# Fitting a small helical binder to ThsB

Let's begin with a tryptophan. It sits in a loop of our target, the Thoeris protein ThsB TIR-like domain-containing protein from Pseudomonadota, and hydrophobic side chains of our starting binder gather around it. Nothing here has been made or tested: the structures and the effects on binding are all predictions.

Here is the target: MSLHQVHVFISHSWTYSGHYKTISSWIFDNNWRFGQAVVDFRNYSVPETNPILDAPNDKMLKEAIHRQIARSHVIVIPTGMYTHYSKWIGKEIDGSVQFGKPILAVNLRGAQRTASVVGRAASDFVAWNSSSVVTGIWNLYNQ

And here is the starting design, a minibinder of 72 residues in four helices: SAELVFRSLRREFPNDPLFAAEIFALYLILGDRLLAEIIEGVVESPGDSPEAREMRRKARKVRRILERLRAQ

Here is the predicted structure of the unmutated complex.
């Protein structure tokens, strides 16, 4: 048996709060095990009620956000919030997207294709369900 | 610069620090080119609900920020 602490940053973006809550519950409200590995996923996102948003000045807030991303091992981005502009997606992966963190893109339930910019930046792409999301995070962490 | 991006977001969204923080996080993760493409897609997205219109309004403000900073 081995113990692993994995820091996860979920973009809960703009106005699709239900997606963040669902993904967050899948990852953080359960005990996950992969073979002999016991995995403790830790939430490094910017939650709605986080004291980070109460920082006394803009410089401190900016640095706190940067620190959360920098301390994360895997970035999770739900793709459904961006699907309405698919016609604009170029095919080129932009090598300057840099924190150096792997990005897991999560398709919304029922989405037939993801033609989003996130798909171009993503390290892996998974379906909308708990096991696929959590296994995807674990696989990216181990690369 | 990331500092200028964040200050501009905070100025444009003074009463919505969560939105400003989320856009800034996407800027740091994806860079300005990919973020600009996402923003443009939201501006052109369909829907007439109040939520959809508000999302497009916010996206147009972010687009102006990114365009202004790129011009400098």
């Amino acid at each position: 048996m081995s113990l692993h602490q994995v820091h996860v940053f979920i973009s809960h973006s703009w106005t699709y709060s239900g997606h963040y809550k669902t993904i967050s519950s899948w990852i953080f409200d359960n005990n996950w095990r992969f073979g002999q590995a016991v995995v403790d996923f830790r939430n490094y996102s910017v939650p709605e009620t986080n004291p980070i948003l109460d920082a006394p000045n803009d410089k401190m807030l900016k640095e706190a956000i940067h620190r959360q991303i920098a301390r994360s091992h895997v970035i999770v981005i739900p793709t459904g919030m961006y699907t309405h502009y698919s016609k604009w997606i170029g095919k080129e992966i932009d090598g300057s997207v840099q924190f150096g963190k792997p990005i897991l893109a999560v398709n919304l339930r029922g989405a037939q294709r993801t033609a989003s910019v996130v798909g171009r930046a993503a390290s892996d792409f998974v379906a909308w369900n708990s096991s696929s999301v959590v296994t995807g995070i674990w696989n990216l962490y181990n690369q | 610069s990331a500092e200028l991006v964040f200050r501009s977001l905070r100025r444009e969204f003074p009463n919505d620090p969560l939105f400003a923080a989320e856009i800034f996080a996407l800027y740091l993760i994806l860079g300005d080119r990919l973020l600009a493409e996402i923003i443009e897609g939201v501006v052109e997205s369909p829907g007439d609900s109040p939520e959809a219109r508000e999302m497009r309004r916010k996206a147009r403000k972010v687009r102006r920020i990114l365009e202004r900073l790129r011009a400098q």

That tryptophan is the target's W14, and around it lie the binder's F19, I23, L26, I39, V42 and M55. Further along binder helix 2, I29 nestles among the target's F9, I69, I75 and I103. On helix 1, E3 and R10 form salt bridges with the target's K62 and D58, respectively.

At each step we mutate the best binder so far, which I'll call the parent, and compare the result with it.

## Around the tryptophan loop

Step 1 is E22H/I38F, and predicted affinity for the target is essentially unchanged. On helix 2, the glutamate rests against the target's H12; the histidine hydrogen-bonds to it and also reaches S13 and V46. On helix 3, position 38 trades the target's Y82 and V117 for W14, M81 and V118. Meanwhile the binder's F6, R10 and L18 lose contacts, so gains and losses may cancel. We keep the parent.

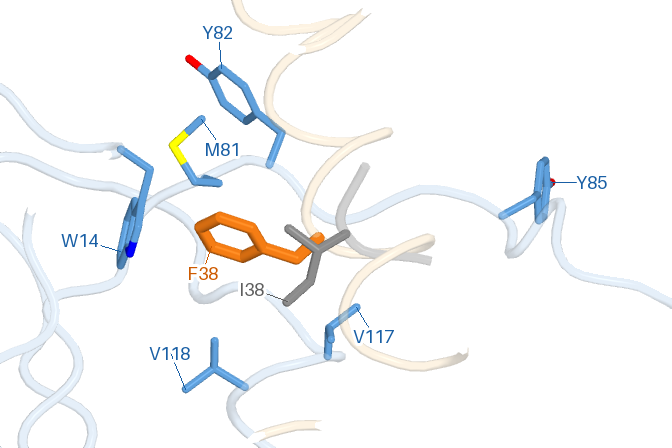
The binder's I38F, with the old side chain in gray and the new in orange, among target residues in blue, including W14, M81, Y82 and V118. The close-ups each come from a single predicted structure, whose polar contacts are dashed; the text goes by what most predictions agree on, which may be fewer bonds.

In step 2, the A2I/F19L mutant should bind the target much as the parent does. Position 2, on helix 1, only grazes the target, at K62 before and V97 afterward. Position 19 moves from the target's W14 to its neighbor S13. Apparently this parent can do without an aromatic ring there, but neither mutation is kept.

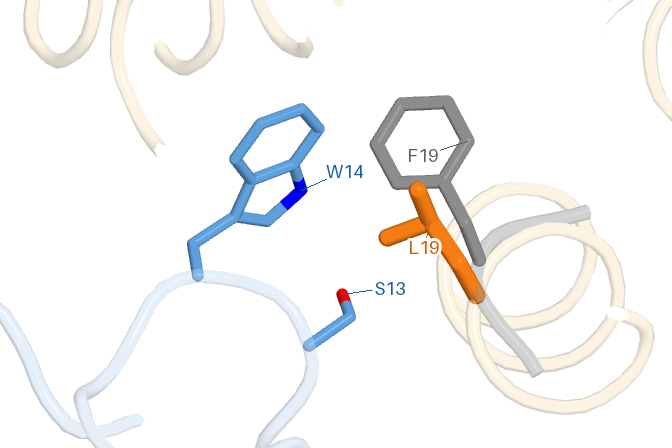
The binder's F19L beside the target's S13 and W14.

## The flanking helices and the middle of helix 2

Step 3 brings R10V/E37Y, which on this prediction would make binding about the same. Valine gives up the salt bridge to the target's D58 and the contact with L61. On helix 3, the tyrosine stays against the target's V117 and adds W88. Perhaps the aromatic contact pays for the lost bridge, or perhaps the bridge is worth little. The parent stays.

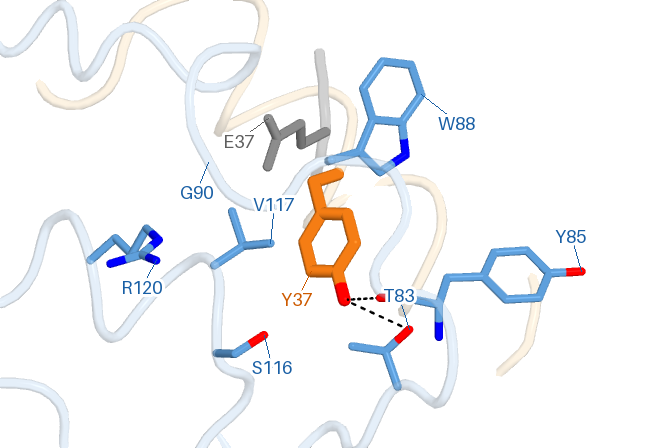
The binder's E37Y, with target residues including Y85, W88 and V117.

In step 4, the A21N mutation is predicted to leave affinity about where it is. Asparagine leans on the target's I65 just as alanine does, while the binder's R10, L18 and L28 shed contacts. This spot on helix 2 seems to accept a slightly larger, polar side chain without profiting from it, and we keep alanine.

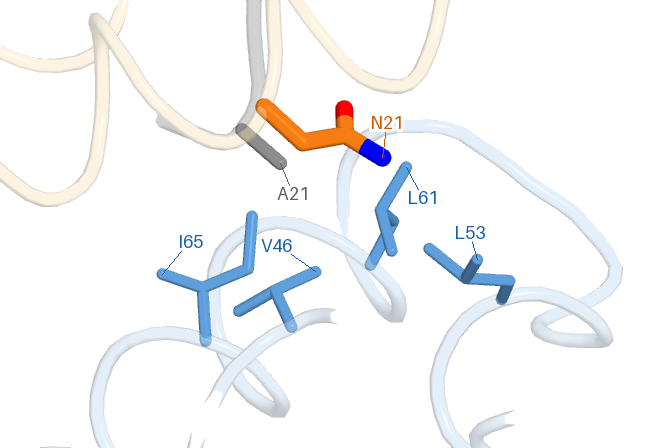
The binder's A21N among the target's V46, L53, L61 and I65.

Step 5 is A21F, and computed affinity is reduced. Alanine sits against the target's I65, but the mutant cannot be placed on the target with any certainty, so we have no new contacts to read. Crowding by the ring is a reasonable guess, and only a guess. We stay with the parent.

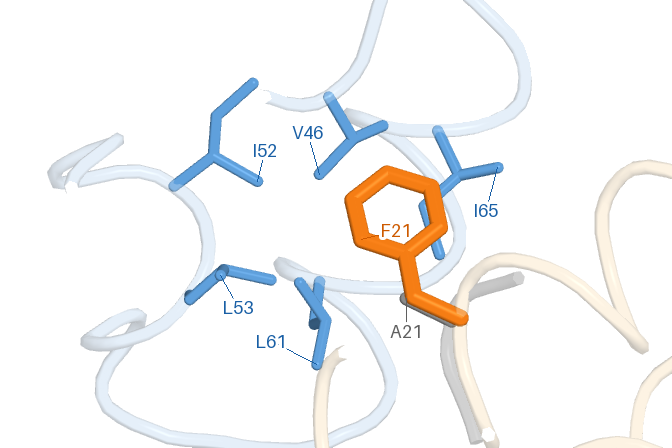
The binder's A21F, with the target's V46, I52, L53, L61 and I65.

The R10V/L34V mutant of step 6 should bind about as avidly as the parent. Position 10 again loses its salt bridge, now just brushing the target's D58. On helix 3, position 34 exchanges the target's V117 for Y85 and W88. That strengthens the suspicion that the bridge is dispensable in this parent, although R10V again has a companion that could compensate. Neither is carried forward.

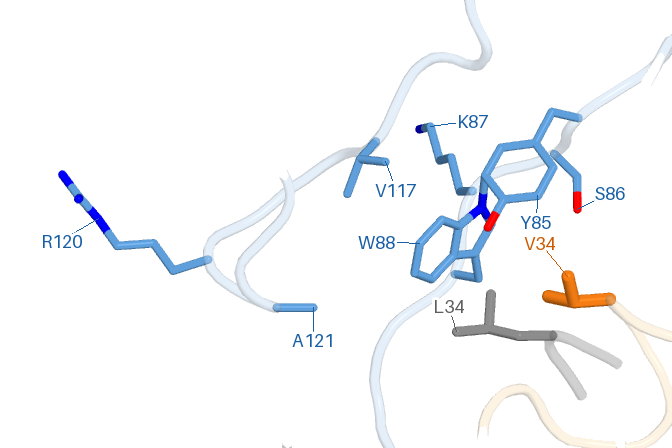
The binder's L34V near the target's Y85, W88, V117 and A121.

## The far end of helix 2

Step 7 is R10Y/I29Y, which on this prediction would make binding far weaker. No reliable model of the complex emerges. In the parent, R10 pairs with the target's D58, and I29 fits among the target's F9, I69, I75 and I103. A bulky ring tipped with a hydroxyl could be hard to bury in that greasy pocket, but we cannot separate the effects of the two tyrosines. Both are dropped.

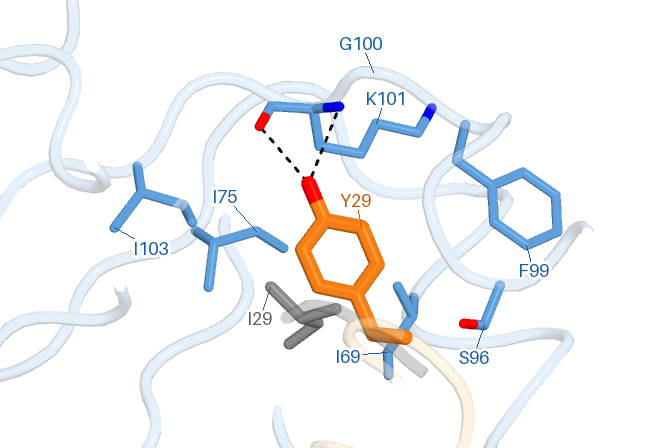
The binder's I29Y, with target residues including I69, I75, F99 and I103.

In step 8, the N15D/F24Y pair boosts predicted affinity for the target. Position 15, in a binder loop, has no lasting contact before or after. At position 24, tyrosine preserves the ring's contacts with the target's K62 and I65, and now also touches H66 and hydrogen-bonds to it. The binder shifts, bringing its F19, L26 and L30 against the target's S13, S11 and I77, respectively, while helix 1 loses some packing.

The new hydrogen bond is an attractive explanation, but the loop mutation could contribute indirectly. We carry both forward in the new parent.

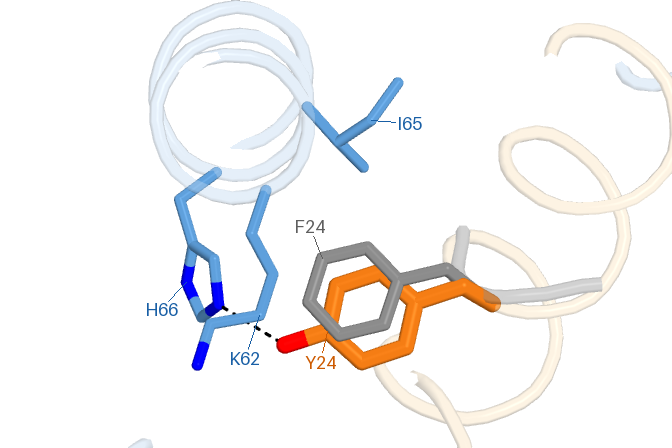
The binder's F24Y beside the target's K62, I65 and H66.

After L30Y/I38V, in step 9, modelled affinity is sharply reduced. Leucine 30 touches the target's I77, and tyrosine extends to I103 as well. Position 38 leaves the target's W14 for Y82. The binder shifts again, separating its L34 from the target's A121 and breaking the salt bridge between its E37 and the target's R120. The larger ring may be wedging helix 3 out of place, or the lost tryptophan contact may matter. We keep neither mutation.

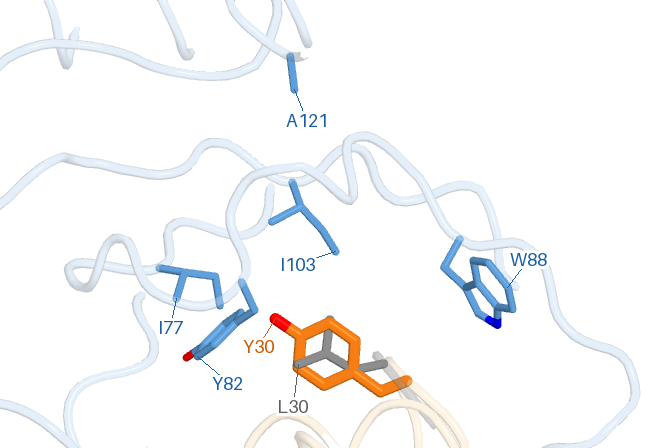
The binder's L30Y among the target's I77, Y82, W88, I103 and A121.

## The start of helix 3 and the outer contacts

In step 10, the L34G mutant should bind the target far more avidly than the parent. Leucine rests on the target's A121, whereas glycine hardly reaches V117 and V118. So look at the neighbors. The binder's D32 and R33 now meet the target's E92, and D32 hydrogen-bonds to the backbone of the target's I93, although the binder's E37 loses its bridge to the target's R120.

Glycine usually costs a helix some stability, so my inference is that removing the side chain lets helix 3 settle more favorably against the target. Valine, tried alongside R10V in the earlier parent, may still have been too bulky. This mutation stands alone, so it earns the credit, and it joins the parent.

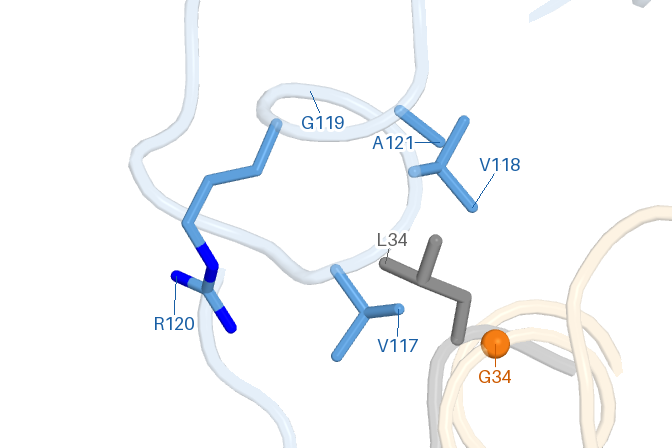
The binder's L34G beside the target's stretch from V117 to A121.

Step 11 is D32P/E51S, which would be expected to make binding weaker. Both positions lose their hold on the target. D32 lies near a like charge, the target's E92, but replacing it also removes the hydrogen bond to the backbone of I93. On helix 4, E51 rests on the target's Y16 and hydrogen-bonds to S17, and the shorter serine does neither. Either loss could account for the result, and the parent stands.

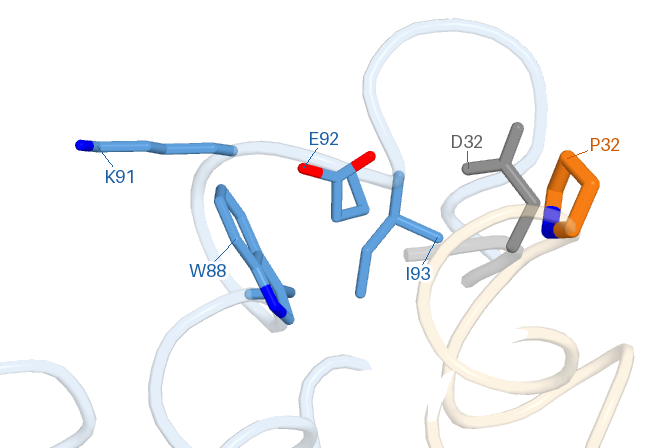
The binder's D32P, with the target's W88, K91, E92 and I93.

In step 12, R10N/A52Y compromises predicted affinity. Asparagine turns the salt bridge with the target's D58 into a hydrogen bond, and tyrosine reaches the target's Y16, where alanine had no stable contact. Elsewhere the binder's E37 gains contacts, but its E22 loses packing against the target's S11 and H12 and a hydrogen bond to S13. Those losses may outweigh the gains. We set the pair aside.

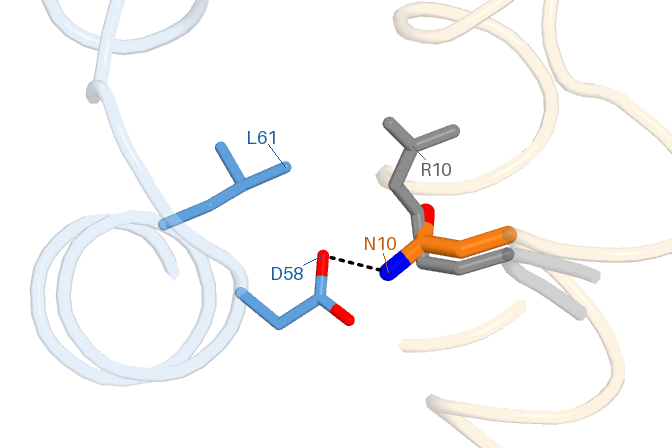
The binder's R10N beside the target's D58 and L61.

## Along the face of helix 2

Step 13 puts A21F into the current parent, and predicted affinity is greatly reduced. This time we can read the contacts. Alanine fits against the target's L61 and I65, while the ring lies against V46 and I65. The binder's I29 gains a backbone hydrogen bond with the target's S96, but its F19 and E22 lose contacts at the target's S11 and S13. The ring probably pries this part of the helix away from the loop, so alanine stays.

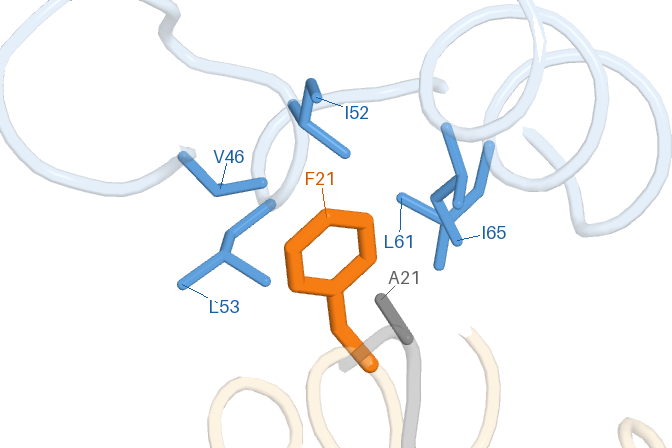
The binder's A21F among target residues including V46, L61 and I65.

The F19S/Y27T mutant of step 14 should bind less avidly than the parent. Position 19 moves from the target's S13 to W14. Y27 lies against the target's G95 and hydrogen-bonds to the backbone of I93 and D94; threonine also has a hydroxyl, but seems too short to reach. The binder's Y24 loses its grip on the target's H66, too. The missing hydrogen bonds are a plausible cause, though neither mutation is isolated, and neither is kept.

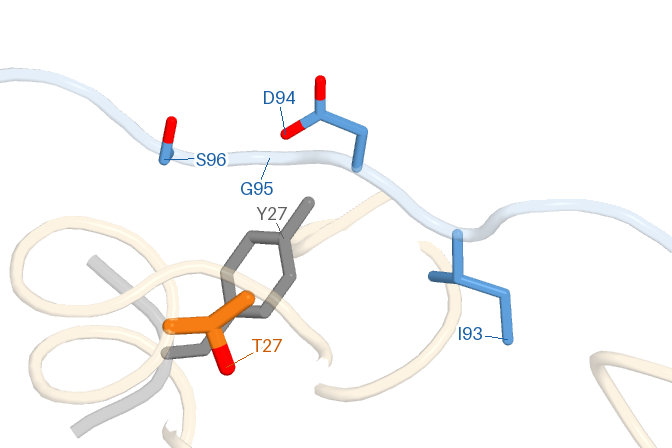
The binder's Y27T beside the target's I93, D94, G95 and S96.

In step 15, L18Y would, on this prediction, make little difference to binding. Leucine touches the target's V46, E48 and L53, and tyrosine retains V46 and E48. On helix 3, D32 and R33 lose interactions with the target's E92 and I93, while R33 picks up K91. There seems to be room for a ring at position 18, with no net benefit, so we keep leucine.

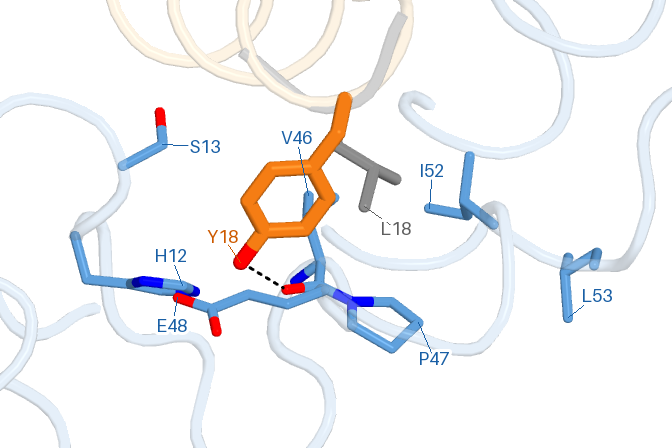
The binder's L18Y, with target residues including V46, E48 and L53.

In step 16, L18A/A21Y severely compromises modelled affinity. Alanine 18 retains only the target's L53, while tyrosine 21 presses against the target's F9, V46 and I65. The binder's E22 again loses a hydrogen bond to the target's S13. This resembles the trouble with phenylalanine at position 21, though trimming L18 may add a cost of its own. The parent stays.

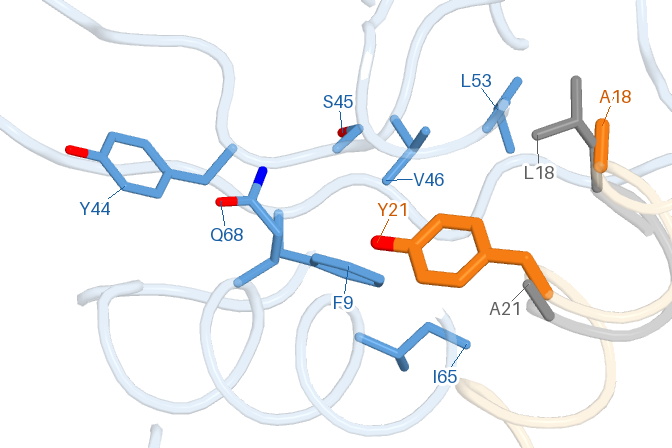
The binder's L18A/A21Y among target residues including F9, V46, L53 and I65.

## The whole interface

The best design carries N15D/F24Y/L34G. It is predicted to bind far better than the starting design, and its interface is modelled with confidence.

Here is its sequence: SAELVFRSLRREFPDDPLFAAEIYALYLILGDRGLAEIIEGVVESPGDSPEAREMRRKARKVRRILERLRAQ

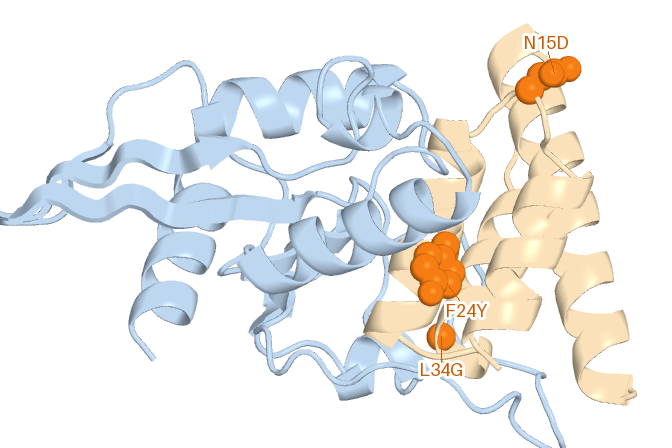
The final complex, with the target in pale blue, the binder in pale orange and the side chains that differ from the start as orange spheres.

So what does this target want? The predictions favor a closely fitted hydrophobic face on binder helix 2. A25, L28, I29 and L30 cover the patch formed by the target's F9, I69, I75, I77, F99 and I103, while the binder's L26, I38 and M55 surround the target's W14.

Around that core, they favor polar side chains that reach their partners: binder Y24 to target H66, E22 to the target's H12 and S13, Y27 and D32 to the target's backbone around I93, and E51 to the target's S17. That evidence comes from contacts and paired mutations, so the individual contributions remain uncertain, as does that of the binder's D15.

They also favor leaving room, with glycine at binder position 34 and a small residue such as alanine at 21. Binder position 18 is more forgiving, accepting leucine or tyrosine. What the predictions advise against is an aromatic ring at binder position 21 and, more tentatively, tyrosine at 29 or 30 or shorter side chains in place of those polar ones.